Scientist: Which surface of the target, an antitoxin from Eubacteriales, does this nanobody cover?

The target sequence is: MGYFDEKFHKREKKYRRNYEIDDSLYVRLEQLSTVYDATITDLVNASLEHLIESEKISLYKKADNDFSVTHTLLIRESNLAGLEELKAKYGVSIYKLVNIAIRNALDES

The starting binder is: QVQLVESGGGLVQAGGSLRLSCTASGRTDSIQVMAWFRQAPGKERDRVSAIKWSDGKTWYHDSVKGRFTISRDNAKNTVYLQMNSLKPEDTAVYYCAATALDYSGPPDNSRYWGQGTQVTVSS

The predicted pose of the binder on its target:
């Protein structure tokens, strides 16, 4: 083990992803990022981690007057792997899983 | 990068109307949504209305439905907010915002803001 391994944790690899996020959920994330010292990327990664651990996949229908918008995010390698596993297990698209994860986290906070 | 310039704010009596304008410049081909937010003293900044650039689908906060209308002029990269039947509680600084997809830019920085324009509705 090198000297720096004893002092620091290595950063997990992150990959750029373009996710469509329902705008009503994104506005709520923006409000939280002003409350916490957290970026939108941080909040989404935490939401994904929570969904992967809980596997609480409750589908929802977005409001008729809502729309989704594409956002560029840095997603941790572990969350990408977990999303693919959930997609394979439950047959739910990545888009839906991302938005379910965000909605779940927002409703539980 | 996207730059936004608002205009059209001012003082108006209750029941009156104002029209706000916001012109985008820079990397405007990446714009997906333009929106209006407002912030009254001591309150959080709230989204008032939004328009999806590709298809013109609109969204309105319940407090302004039927009174405010968002519209766009794609040729001028300009969004408008027509505010009718204004009430004293509409008094706020109004901000234009654009949501743009930038594959080469930093993540989490897809929303751009104007400087704000004051709207004051007197009783």
């Amino acid at each position: 083990m090198g000297y720096f391994d004893e002092k620091f944790h290595k950063r997990e690899k992150k990959y750029r992803r373009n996710y469509e996020i329902d705008d009503s959920l994104y506005v709520r994330l923006e409000q939280l990022s002003t409350v916490y010292d957290a970026t939108i990327t941080d909040l989404v990664n935490a939401s994904l981690e929570h969904l992967i651990e809980s596997e609480k996949i409750s589908l929802y229908k977005k409001a008729d007057n809502d729309f989704s918008v594409t956002h560029t995010l840095l997603i941790r390698e572990s969350n990408l792997a977990g999303l693919e596993e959930l997609k394979a297990k439950y047959g739910v698209s990545i888009y839906k899983l991302v938005n379910i994860a965000i909605r779940n986290a927002l409703d539980e906070s | 990068q996207v730059q936004l310039v608002e205009s059209g704010g001012g003082l108006v009596q209750a029941g009156g109307s104002l029209r706000l304008s916001c012109t985008a410049s820079g990397r405007t081909d990446s714009i997906q949504v333009m929106a209006w937010f407002r912030q009254a003293p001591g309150k959080e900044r709230d989204r008032v209305s939004a328009i999806k650039w590709s298809d013109g689908k609109t969204w309105y906060h319940d407090s302004v439905k039927g009174r405010f209308t968002i519209s766009r002029d794609n040729a001028k990269n300009t969004v408008y907010l027509q505010m009718n039947s204004l009430k004293p509680e509409d008094t706020a600084v109004y901000y234009c915002a654009a949501t743009a997809l930038d594959y080469s830019g930093p993540p989490d920085n897809s929303r751009y803001w104007g400087q704000g324009t004051q709207v004051t509705v007197s009783s």

Colleague: It covers the target's strand from V69 to L74, the loop before it around F67, a strand bearing R16 and N18, a helix face from D23 to E30, and a patch around T41. Numbering is sequential along each chain. The structures are computed, as is every verdict on whether binding rises, falls or holds.

Scientist: How does L to I at binder position 101 compare with the starting design in affinity?

Colleague: The predictions match closely, so the start remains the running best. In CDR3, L101 rests against the target's T70, whereas isoleucine only grazes T70 and T72. A few other contacts fade too, at no evident cost.

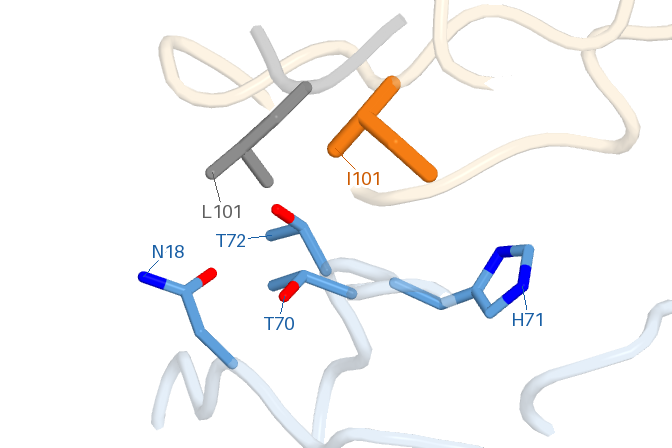
L to I at position 101 near the target's N18, T70, H71 and T72, with the old side chain gray, the new one orange and target residues blue. Throughout, dashed lines are the polar contacts of just the one model drawn; only those that persist from model to model count as bonds in the text.

Scientist: What would you anticipate from D to E at position 102?

Colleague: Essentially no change in predicted binding. This CDR3 aspartate skims the target's R16 and T72, and glutamate hydrogen bonds to both through its backbone. Those bonds bring no clear gain, so D102 stays.

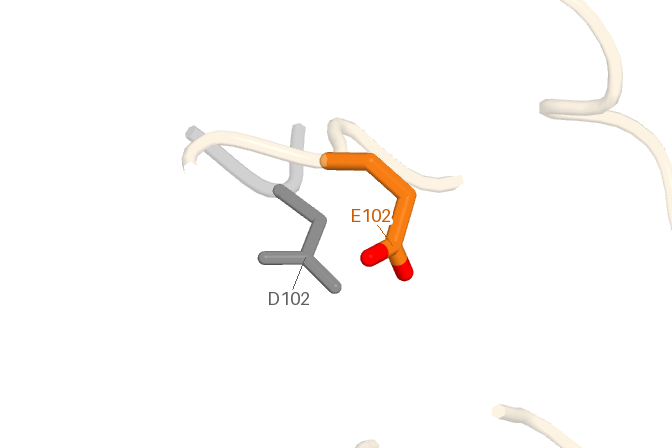
D to E at position 102, with no target residue close enough to draw.

Scientist: Should a mutant with Y to S at position 103 and N to R at position 109 bind worse than the running best?

Colleague: No, it should bind better, and it becomes the running best. In CDR3, serine keeps the tyrosine's backbone hydrogen bond to the target's R16 but gives up its contact with N18. Position 109 has no steady target contact either way. The contacts don't explain the gain, and neither substitution can be credited alone.

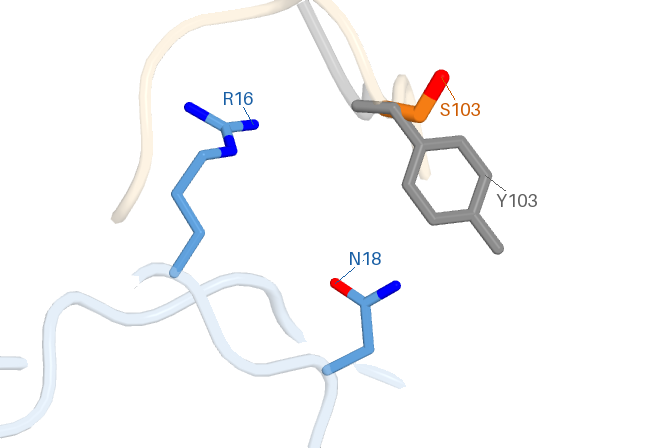
Y to S at position 103, beside the target's R16 and N18.

Scientist: With P to R at position 106, would binding suffer?

Colleague: Yes, it is predicted to. P106 in CDR3 has no steady target contact, and arginine merely brushes the target's T72. The binder's K52 and K57 gain contact with F67, but R47 loses a salt bridge to D66, while T99 and L101 leave V69 and T70. Proline may matter for the loop's shape.

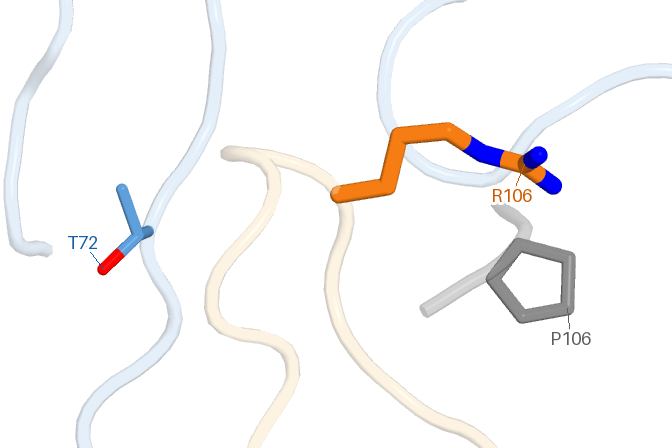
P to R at position 106 near the target's T72, with the old binder laid onto the new pose.

Scientist: Say whether P to G at position 107 hurts or helps.

Colleague: It hurts in the prediction. P107 lies against the target's T72, L73 and L74, while glycine just skims T39 and I40. Its CDR3 neighbors G105 and D108 also lose hydrogen bonds. The ring probably supplies both nonpolar contact and stiffness.

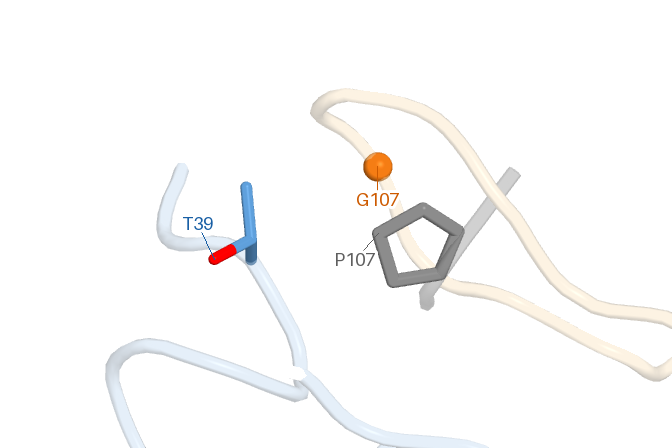
P to G at position 107 near the target's T39, with the old binder laid onto the new pose.

Scientist: Is P to G at position 106 worse than the running best?

Colleague: Yes, its computed binding is worse. Neither residue holds the target, yet the binder's G105 and D108 lose their backbone bonds to R16 and T72. Since arginine also falls short here, I infer that proline positions the loop for its neighbors.

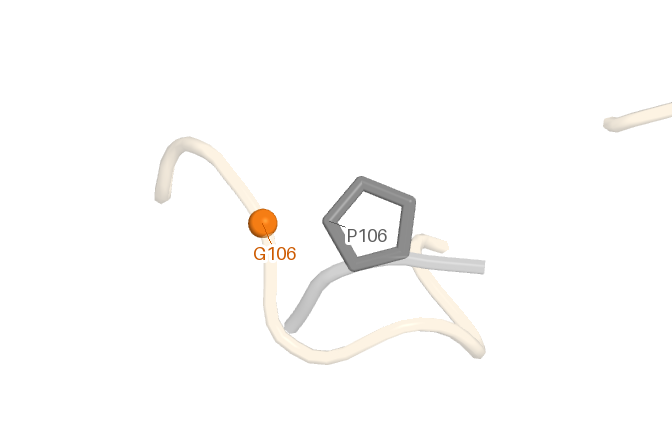
P to G at position 106, with no target residue within drawing range.

Scientist: How does D to Y at position 108 compare?

Colleague: Predicted affinity is about the same, so aspartate stays. D108 hydrogen bonds to the target's T41 and pairs backbone to backbone with T72. Tyrosine instead lies against R16, T72 and L74, and the binder's S103 and G105 lose their bonds to R16. Ring contact seems to offset the missing hydrogen bonds.

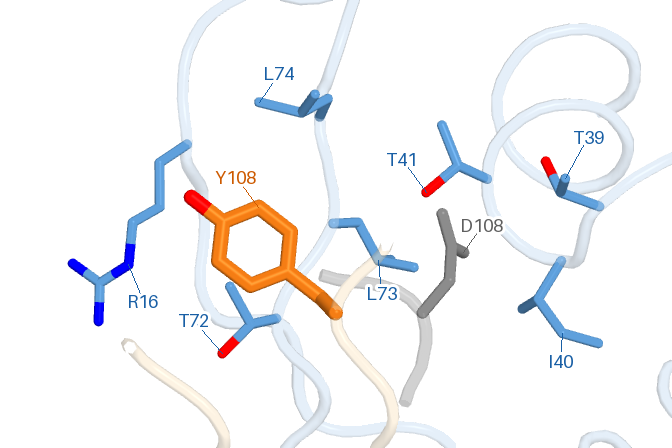
D to Y at position 108, among the target's R16, T39 to T41 and T72 to L74.

Scientist: What do you expect from G to P at position 105?

Colleague: A predicted decline. Glycine's backbone hydrogen bonds to the target's R16, which proline hardly reaches, and the binder's D108 lets go of T41. Proline lacks an amide hydrogen and restricts the backbone, and either could upset this part of CDR3.

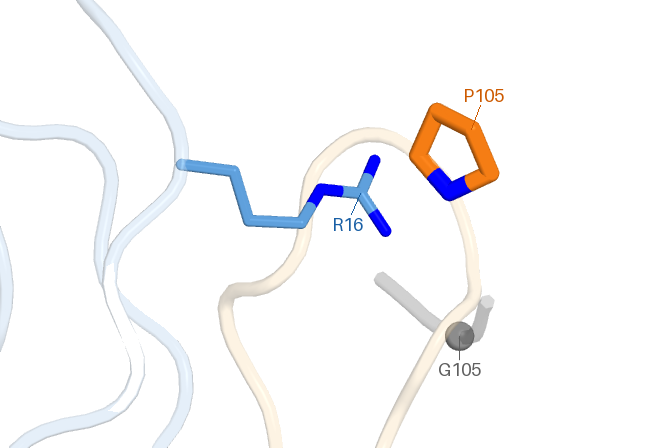
G to P at position 105 near the target's R16, with the old binder laid onto the new pose.

Scientist: In deciding what to keep, should we expect R to I at position 111 to bind worse?

Colleague: Yes, far worse by prediction. R111 in CDR3 forms salt bridges with D23 and E30 on the target's helix and leans on Y26. The isoleucine mutant cannot be placed reliably, so its contacts are unknown. A short, uncharged side chain presumably cannot satisfy that acidic face.

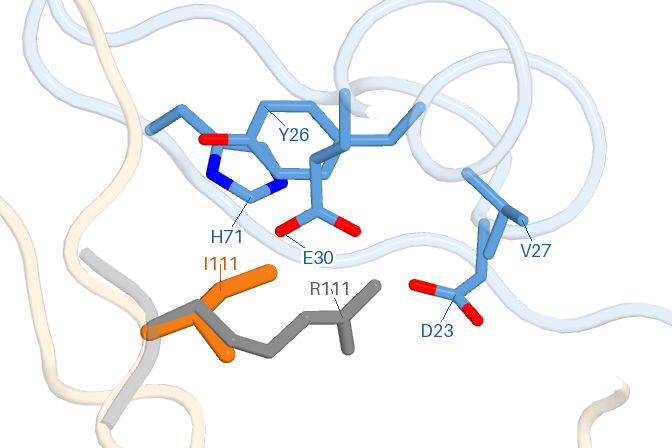
R to I at position 111 near the target's D23, Y26, V27, E30 and H71, with the mutant laid onto the earlier design's pose.

Scientist: Would binding suffer with V to L at position 33?

Colleague: No, it is predicted to improve, and this becomes the running best. In CDR1, valine contacts the target's F67, while leucine also reaches D23 and V69. The binder's K52 and K57 settle against F67 too. The longer side chain probably fills the space around that ring better.

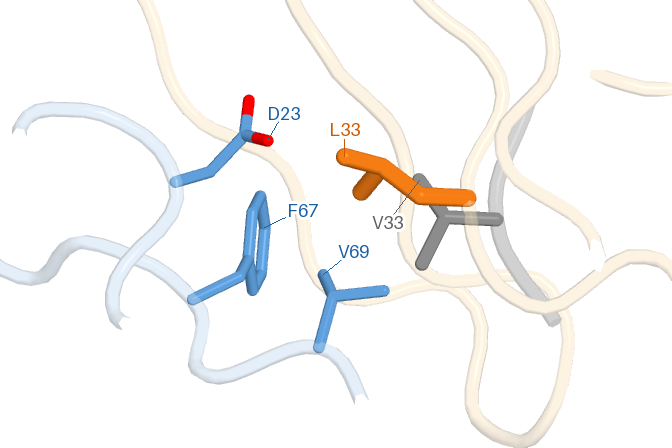
V to L at position 33, beside the target's D23, F67 and V69.

Scientist: With L33 in place, does P to G at position 107 hurt or help?

Colleague: It is again expected to hurt. Proline's contact with the target's T72 to L74 dwindles to a graze of T72 and L73, and the binder's D108 again loses its backbone pairing with T72.

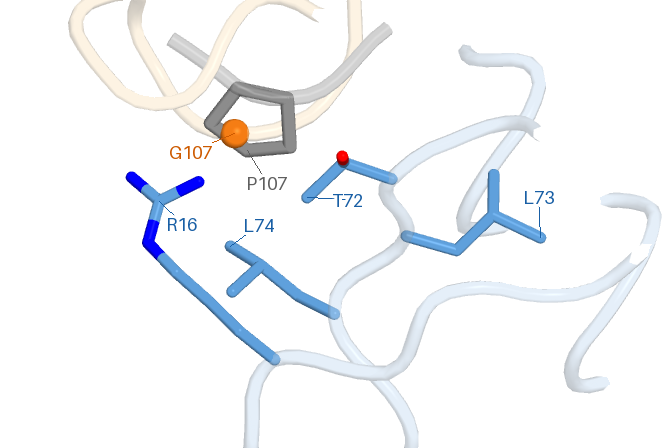
P to G at position 107, near the target's R16, T72, L73 and L74.

Scientist: Is A to G at position 50 worse at binding?

Colleague: Yes, the modelled binding is far worse. This CDR2 alanine sets its methyl against the target's F67. Glycine scarcely meets the ring, and the binder's K52 loses it too. Removing the methyl may leave a gap and loosen the binder's strand.

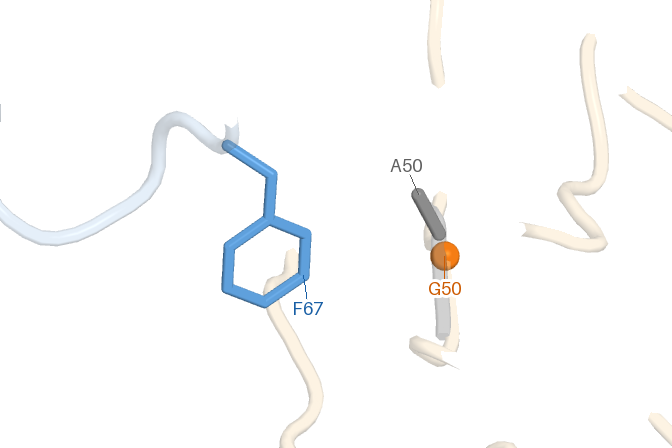
A to G at position 50, beside the target's F67.

Scientist: How does D to F at position 108 compare with the running best?

Colleague: They are closely matched in the prediction, so aspartate remains. Like tyrosine, phenylalanine trades the hydrogen bonds with the target's T41 and T72 for contact with R16, T72 and L74. The binder's P107 loses L73 and L74, so the ring appears to replace contacts more than add them.

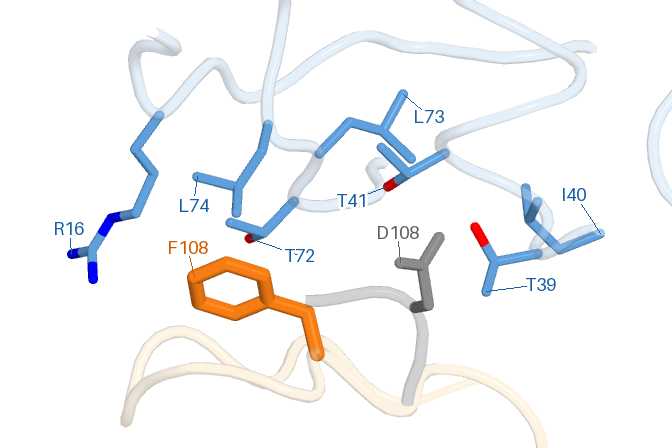
D to F at position 108, among the target's R16, T39 to T41 and T72 to L74.

Scientist: What would you anticipate from A to S at position 50?

Colleague: A decline in computed binding. Serine meets the target's F67 just as alanine does, so the contacts don't explain it. Together with glycine, it suggests that the site wants a small nonpolar side chain, and that a hydroxyl is costly to bury.

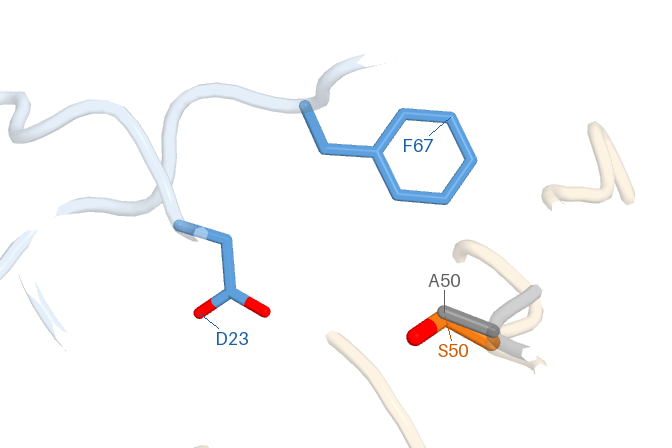
A to S at position 50, near the target's D23 and F67.

Scientist: Should K to F at position 52 bind worse than the running best?

Colleague: Yes, it is predicted to bind far worse. The CDR2 lysine lies along the target's F67, but phenylalanine only brushes F67 and S68. The binder shifts, its Q32 losing V69 and T70 and its L33 losing F67, while R47 finds new contacts. A rigid ring may not fit where a flexible chain does.

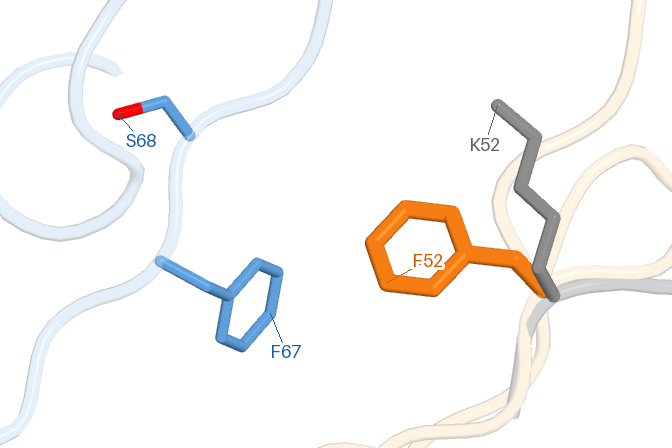
K to F at position 52 near the target's F67 and S68, with the old binder laid onto the new pose.

Scientist: If we made L to F at position 101, would binding suffer?

Colleague: No, predicted binding improves, making this the running best. Phenylalanine keeps leucine's contact with the target's T70 and adds N18, while the binder's R47 gains V27. The broad ring plausibly spans the two target strands, which neither leucine nor isoleucine does.

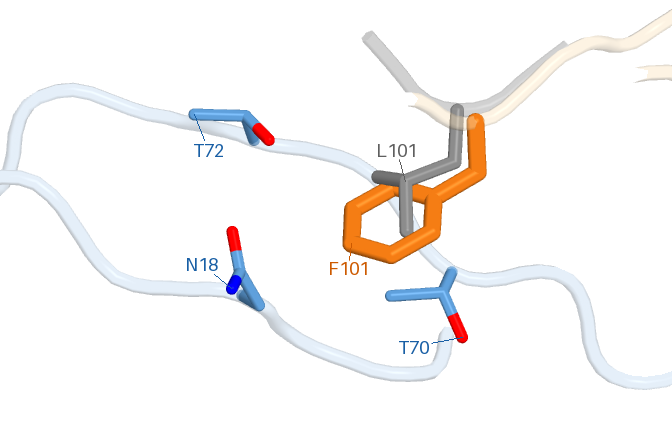
L to F at position 101, beside the target's N18, T70 and T72.

Scientist: With F101 present, say whether P to G at position 107 hurts or helps.

Colleague: It hurts, and the predicted loss is large. Glycine gains a backbone hydrogen bond to the target's T41 but gives up proline's hold on T72 to L74, and the binder's D108 nestles against T39 instead of T41. The new bond seems a poor substitute for the ring.

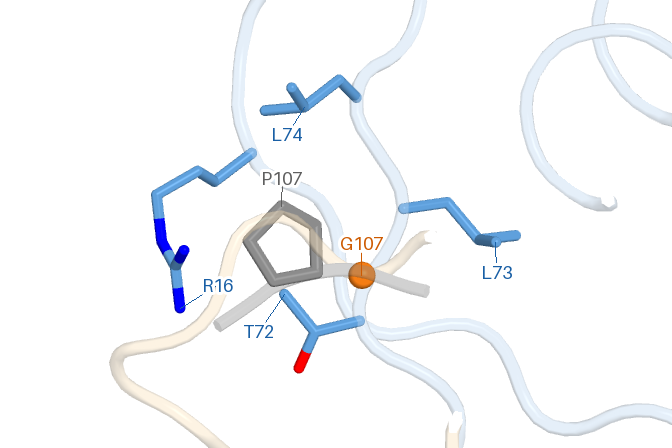
P to G at position 107, with the target's R16, T72, L73 and L74.

Scientist: Which design is best overall?

Colleague: The one carrying L33, F101, S103 and R109. It is predicted to bind far better than the start, with moderate confidence in its interface.

Its sequence is: QVQLVESGGGLVQAGGSLRLSCTASGRTDSIQLMAWFRQAPGKERDRVSAIKWSDGKTWYHDSVKGRFTISRDNAKNTVYLQMNSLKPEDTAVYYCAATAFDSSGPPDRSRYWGQGTQVTVSS

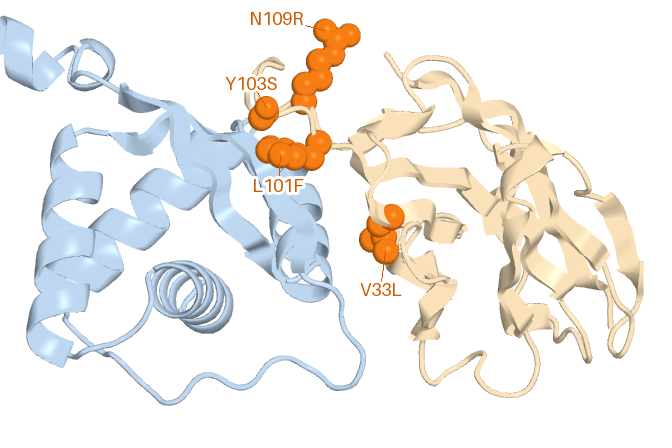
The final complex, with the target pale blue, the binder pale orange and side chains that differ from the start as orange spheres.

Scientist: What does this target want from a binder?

Colleague: The predictions favor a close fit around its F67, from leucine at binder position 33, alanine at 50 and flexible lysine at 52. They favor arginine at 111 for the target's D23 and E30, and phenylalanine at 101 across N18 and T70. CDR3 does best keeping G105, P106 and P107, which appear to shape it against the target's R16 and T72 to L74. Serine at 103 and arginine at 109 are favored as a pair, while 102 accepts either acid and 108 takes aspartate or an aromatic ring. The substitutions to avoid are those that replace either proline, put proline at 105, remove the charge at 111, shrink or add polarity to 50, or force a ring into 52.